# Side-chain swaps in a minibinder against a TAF9-like domain protein

The target was the apoptosis-inducing TAF9-like domain 1 family protein from leotiomyceta.

Target sequence: MEPNEEVGLEERLKSALWLSIGKIVDEETIKLGINATPQFIGALTEMVWAQVETVSQDLESFAKHAGRSTINVADVMLLARRNEGLESILRAFVDRQREEES

Starting binder: PKYIKVIVLILMIIFIKEAVEKGLIKNPELREIARKFPDNLSGELHEIIKEDPEMLAEVKRQLREMLKDDGWTKIQKEKAREFLEGLNQ

The structures and binding effects described here were computed rather than measured, and may be mistaken.

## Trial 1: K5N

Binder Lys5, in helix 1, lay against the target's Trp49, Val52 and Glu53 and formed a salt bridge with Glu10. Carrying K5N, the predicted complex appeared less stable than the template (the best design so far, here the starting binder). Asn5 hydrogen-bonded to target Glu10 and Ser56 and still touched Trp49, but no longer reached Val52 or Glu53. The new bonds probably could not replace lysine's long hydrocarbon stem and charge.

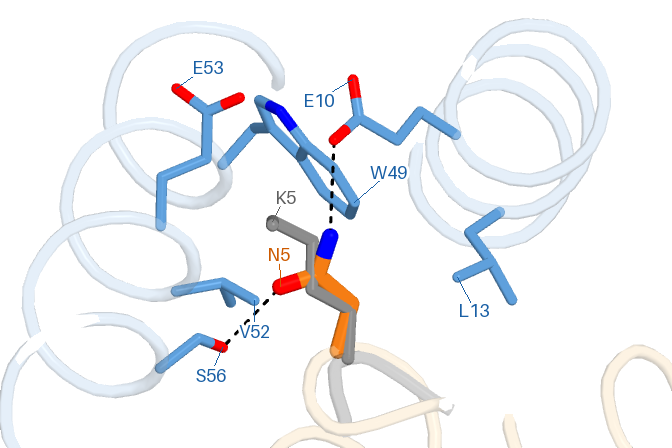
K5N near target Glu10, Trp49, Val52 and Ser56, with the old side chain gray, the new one orange and target residues blue. Each close-up shows one of several predicted models, with close polar atoms joined by dashes; the description keeps to bonds found in a majority of the models.

## Trial 2: F37Y

In binder helix 2, Phe37 nestled among the target's Leu17, Ser20, Ile21 and Ile24. In the F37Y variant, predicted recognition of the target was much poorer. Tyr37 lost Leu17, and nearby binder Asn40 came away from target Ser20. I suspect this largely nonpolar site had no good place for a hydroxyl.

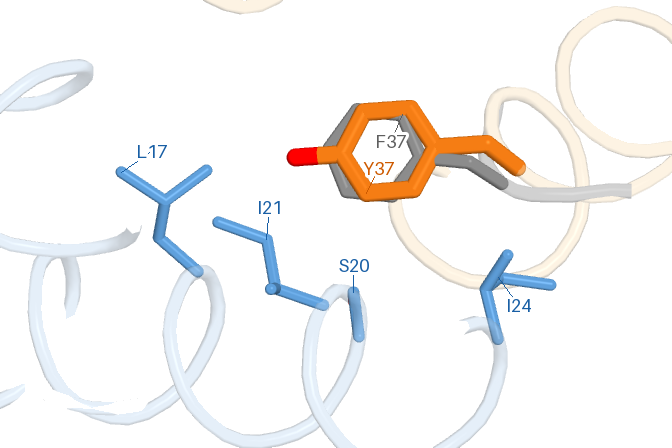
F37Y among target Leu17, Ser20, Ile21 and Ile24.

## Trial 3: G71I

Gly71, in a binder loop, only grazed target Val73. I'd call G71I a predicted loser for binding the target. Ile71 reached target Val73, Ala74 and Met77, yet binder Arg61 lost its hydrogen bonds to target Ser69. A branched residue may have strained a loop that relied on glycine's flexibility.

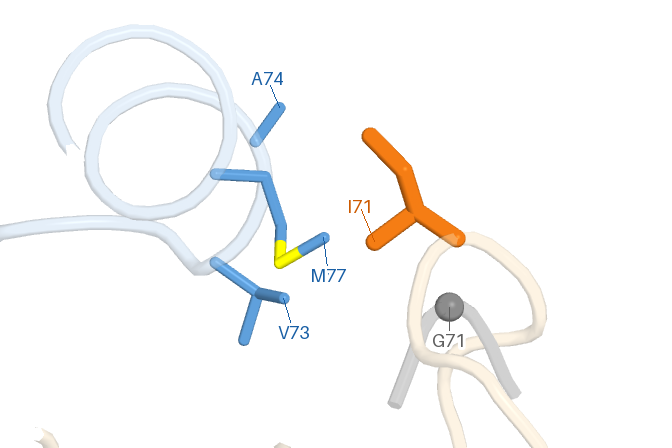
G71I beside target Val73, Ala74 and Met77.

## Trial 4: P1M

The binder's first residue, Pro1, rested against target Glu60, Ala63, Ser69 and Ile71. Per the model, P1M probably enhanced recognition of the target. Met1 traded Ala63 for Thr70 and made a backbone hydrogen bond to Glu60. Elsewhere, binder Phe15 reached target Val76 and binder Lys36 paired with target Glu27, although binder Asn40 lost its bond to target Ser20. A flexible side chain plausibly settled better against this helix and loop than a rigid ring. This design became the template.

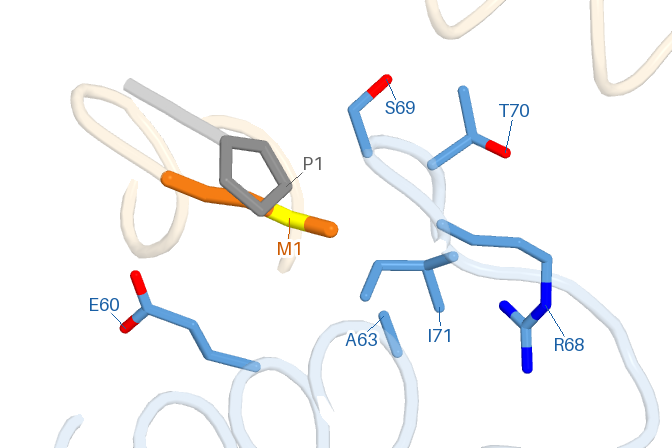
P1M with target Glu60, Ala63, Ser69, Thr70 and Ile71.

## Trial 5: E51D

Glu51, in binder helix 2, formed a salt bridge with target Arg12. Carrying E51D, the modelled complex appeared about as stable as the template. Asp51 kept the bridge, suggesting that the long arginine could accommodate a shorter partner. I48, nearby, was unchanged, and the template kept Glu51.

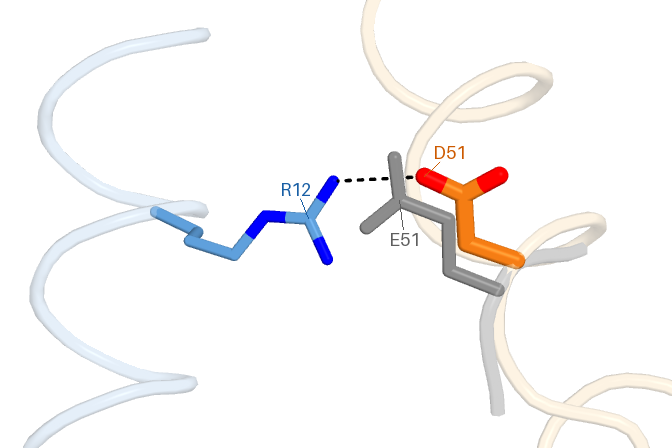
E51D next to target Arg12.

## Trial 6: K2R

Binder Lys2 touched the target's own first residue, Met1. In the K2R variant, predicted recognition of the target was intact. Arg2 made the same contact, as one might expect from exchanging long, positive side chains near the chain ends. The swap was not kept.

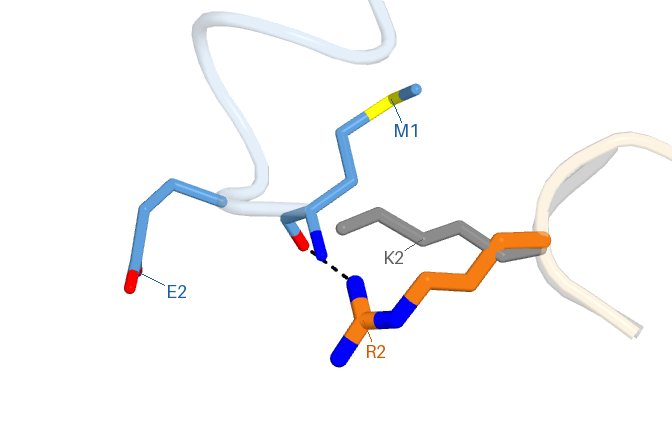
K2R near target Met1 and Glu2.

## Trial 7: A19L

Ala19, in binder helix 1, had no lasting contact with the target. I'd call A19L neutral for predicted binding. Leu19 found no steady partner either, so its extra bulk apparently went unused, and alanine stayed.

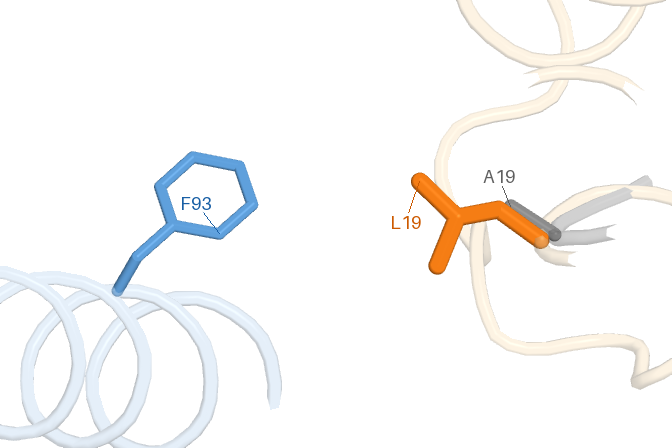
A19L in the vicinity of target Phe93.

## Trial 8: L9A

Leu9 of binder helix 1 leaned on target Leu13. Per the model, L9A probably impaired recognition of the target. Ala9 made no persistent contact, and binder Phe37 lost target Leu17, though binder Leu41 picked it up. A methyl group was likely too small to cover this hydrophobic patch.

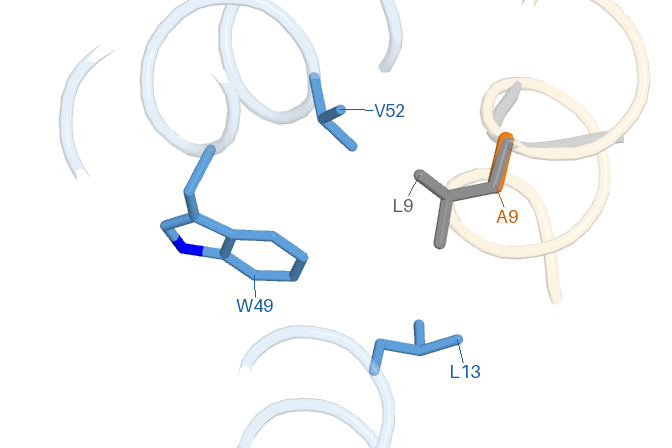
L9A facing target Leu13, Trp49 and Val52.

## Trial 9: K5P

In the current template, binder Lys5 lay along target Trp49 and Val52, without its earlier salt bridge. Carrying K5P, the computed complex appeared less stable than the template. Pro5 merely brushed the target, and binder Met1 lost its backbone bond to target Glu60. Proline may have distorted the start of the helix, but it also shared asparagine's short reach, which could explain both results.

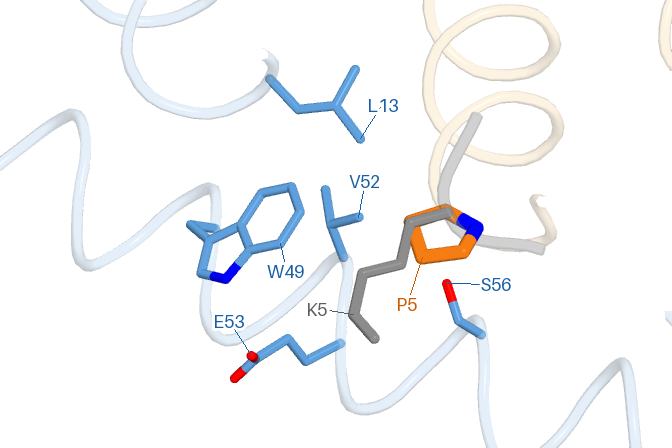
K5P near target Leu13, Trp49, Val52 and Ser56.

## Trial 10: I48E

Ile48, in binder helix 2, contacted target Arg12 and Leu13. In the I48E variant, recognition of the target was predicted to be essentially intact. Glu48 gave up Leu13 and formed a salt bridge with Arg12, while binder Glu51 lost its own. The bridge seems to have moved with no net benefit, and the template kept Ile48.

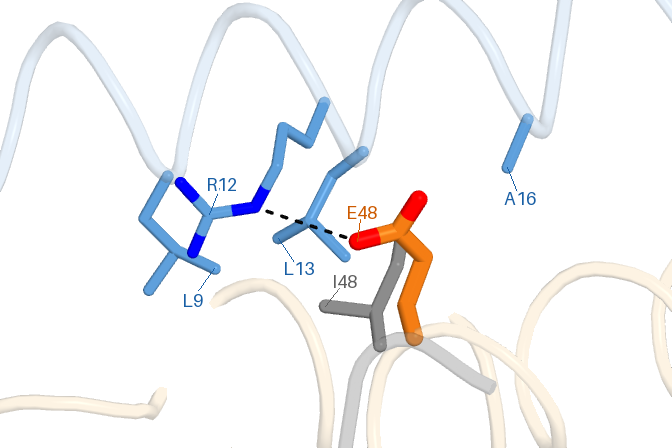
I48E beside target Arg12 and Leu13.

## Trial 11: N40H

By now binder Asn40, in helix 2, touched only target Ser20. I'd call N40H a predicted winner for binding the target. His40 restored the hydrogen bond to Ser20 and extended to target Lys23 and Ile24, while binder Phe37 regained Ile24 and binder Leu41 met target Leu17. The imidazole probably suited the site by offering both a flat packing surface and a polar nitrogen. His40 joined Met1 in the template.

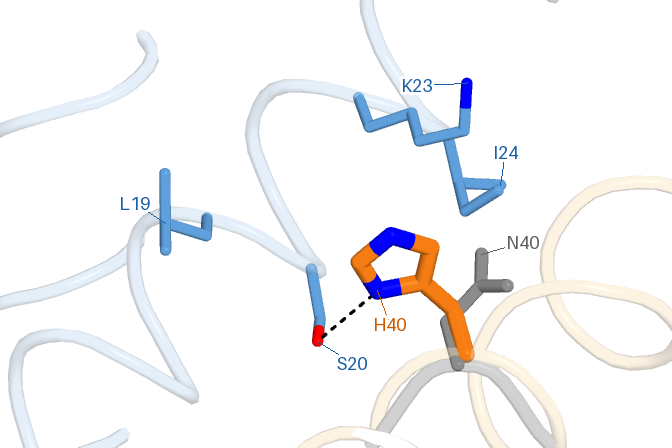
N40H with target Ser20, Lys23 and Ile24.

## Trial 12: Y3W

Tyr3, just ahead of binder helix 1, rested on target Leu9. Per the model, Y3W probably left recognition of the target intact. Trp3 only skimmed Leu9, which hinted that this contact contributed little. Tyrosine was retained.

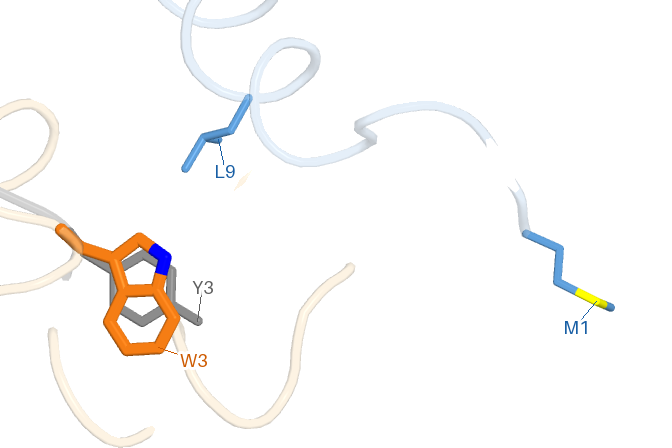
Y3W near target Met1 and Leu9.

## Trial 13: L9I

Binder Leu9 still sat against target Leu13. Carrying L9I, the predicted complex appeared roughly as stable as the template. Ile9 held Leu13 and added target Val52, although binder Phe37 lost target Leu17. Set beside the alanine result, this suggested that hydrophobic bulk mattered more than branching here. Leucine stayed.

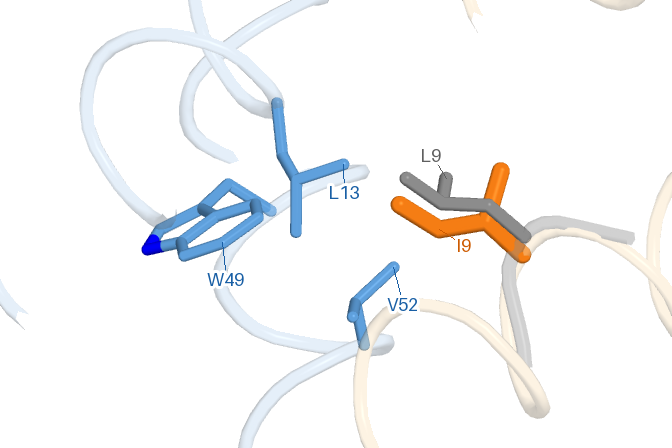
L9I facing target Leu13, Trp49 and Val52.

## Trial 14: M1I

Binder Met1 lay against target Glu60, Ser69, Thr70 and Ile71, with its backbone bonded to Glu60. In the M1I variant, modelled recognition of the target was far poorer. Ile1 kept that bond but shifted its packing from Glu60 to Ala63, and binder Gln62 lost a hydrogen bond to the backbone of target Ile71. Like proline, isoleucine is bulky near the backbone and may have fitted less well than slender methionine, though these modest changes hardly explained so large a drop.

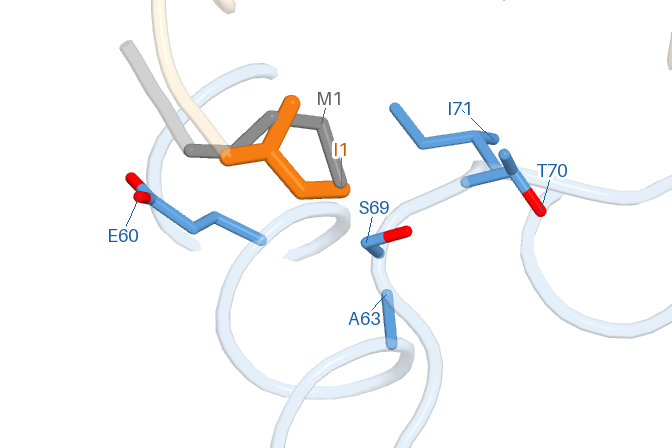
M1I with target Glu60, Ala63, Ser69, Thr70 and Ile71.

## Trial 15: H40Y

Binder His40 hydrogen-bonded to target Ser20 and lay against Lys23 and Ile24. I'd expect H40Y to be neutral for binding the target. Tyr40 kept the packing but bonded to target Glu27 instead of Ser20, and binder Lys36 lost its salt bridge to target Glu28. Gains and losses apparently balanced, with either polar ring serving. Histidine remained.

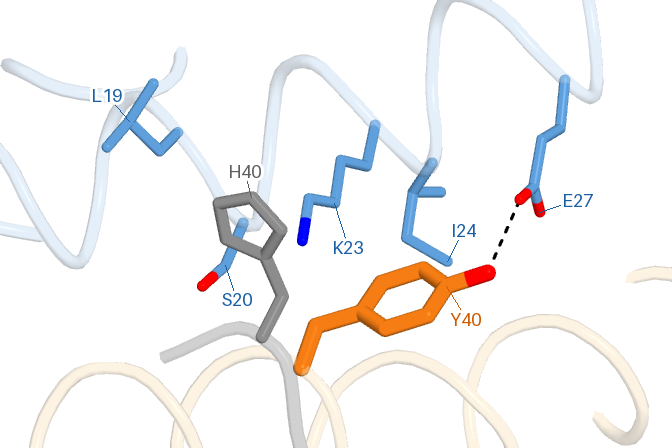
H40Y along target Ser20, Lys23, Ile24 and Glu27.

## Trial 16: K22S

Lys22, in binder helix 1, had no stable contact with the target. Per the model, K22S probably improved recognition of the target. Ser22 made a backbone hydrogen bond with target Arg96, binder Phe15 gained target Leu90 and Phe93, and binder Glu18 also met Phe93. Removing a long, positive side chain may have let this target helix, with its positive Arg96, approach more closely. The swap was kept.

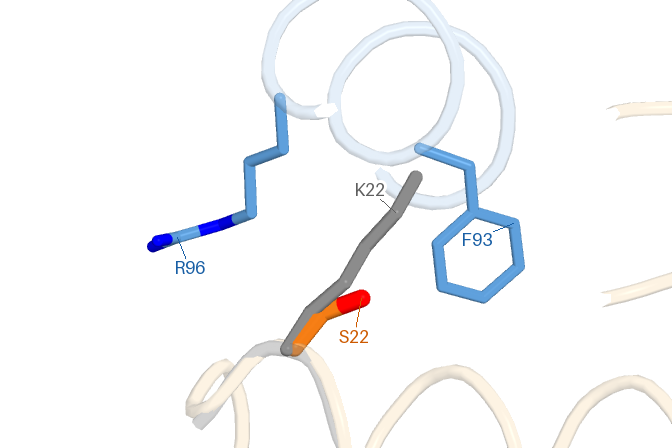
K22S near target Phe93 and Arg96, with the old binder laid onto the new pose.

## The final design: P1M+N40H+K22S

The best design overall carried P1M+N40H+K22S. It was predicted to bind far better than the starting binder, and its interface was modelled with confidence.

Final binder: MKYIKVIVLILMIIFIKEAVESGLIKNPELREIARKFPDHLSGELHEIIKEDPEMLAEVKRQLREMLKDDGWTKIQKEKAREFLEGLNQ

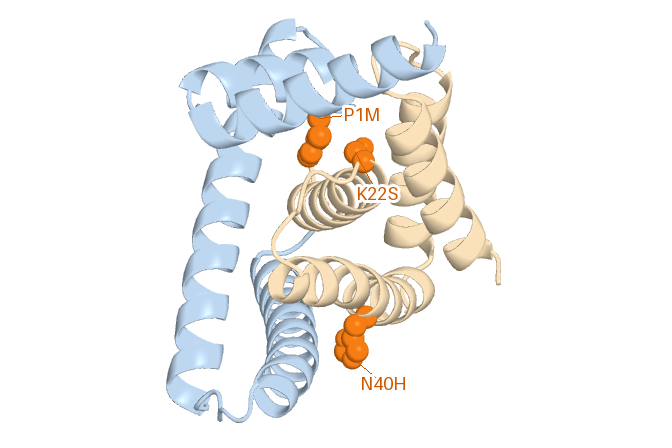
The whole final complex, with the target pale blue, the binder pale orange and side chains that differ from the start as orange spheres.

## What this target wants

The predictions favored hydrophobic coverage by both of the binder's first two helices. Helix 1 did best with a long side chain at position 5, against target Trp49 and Val52, and leucine or isoleucine at position 9, against target Leu13. Helix 2 did best with phenylalanine at position 37, among target Leu17, Ile21 and Ile24, and a polar ring, histidine or tyrosine, at position 40.

Around these, the models preferred flexible methionine at binder position 1, glycine at 71 and small, uncharged serine at 22, where the binder met the target helix bearing Phe93 and Arg96. An acidic partner for target Arg12 could sit at binder position 48 or 51, although its removal was never tested. Binder positions 2, 3 and 19 tolerated the swaps tried.

The predictions argued against a hydroxyl on the binder's ring at 37, short residues at 5 or 9, and isoleucine at 1 or 71. Added contacts alone were a poor guide, since some came with the loss of hydrogen bonds or salt bridges elsewhere.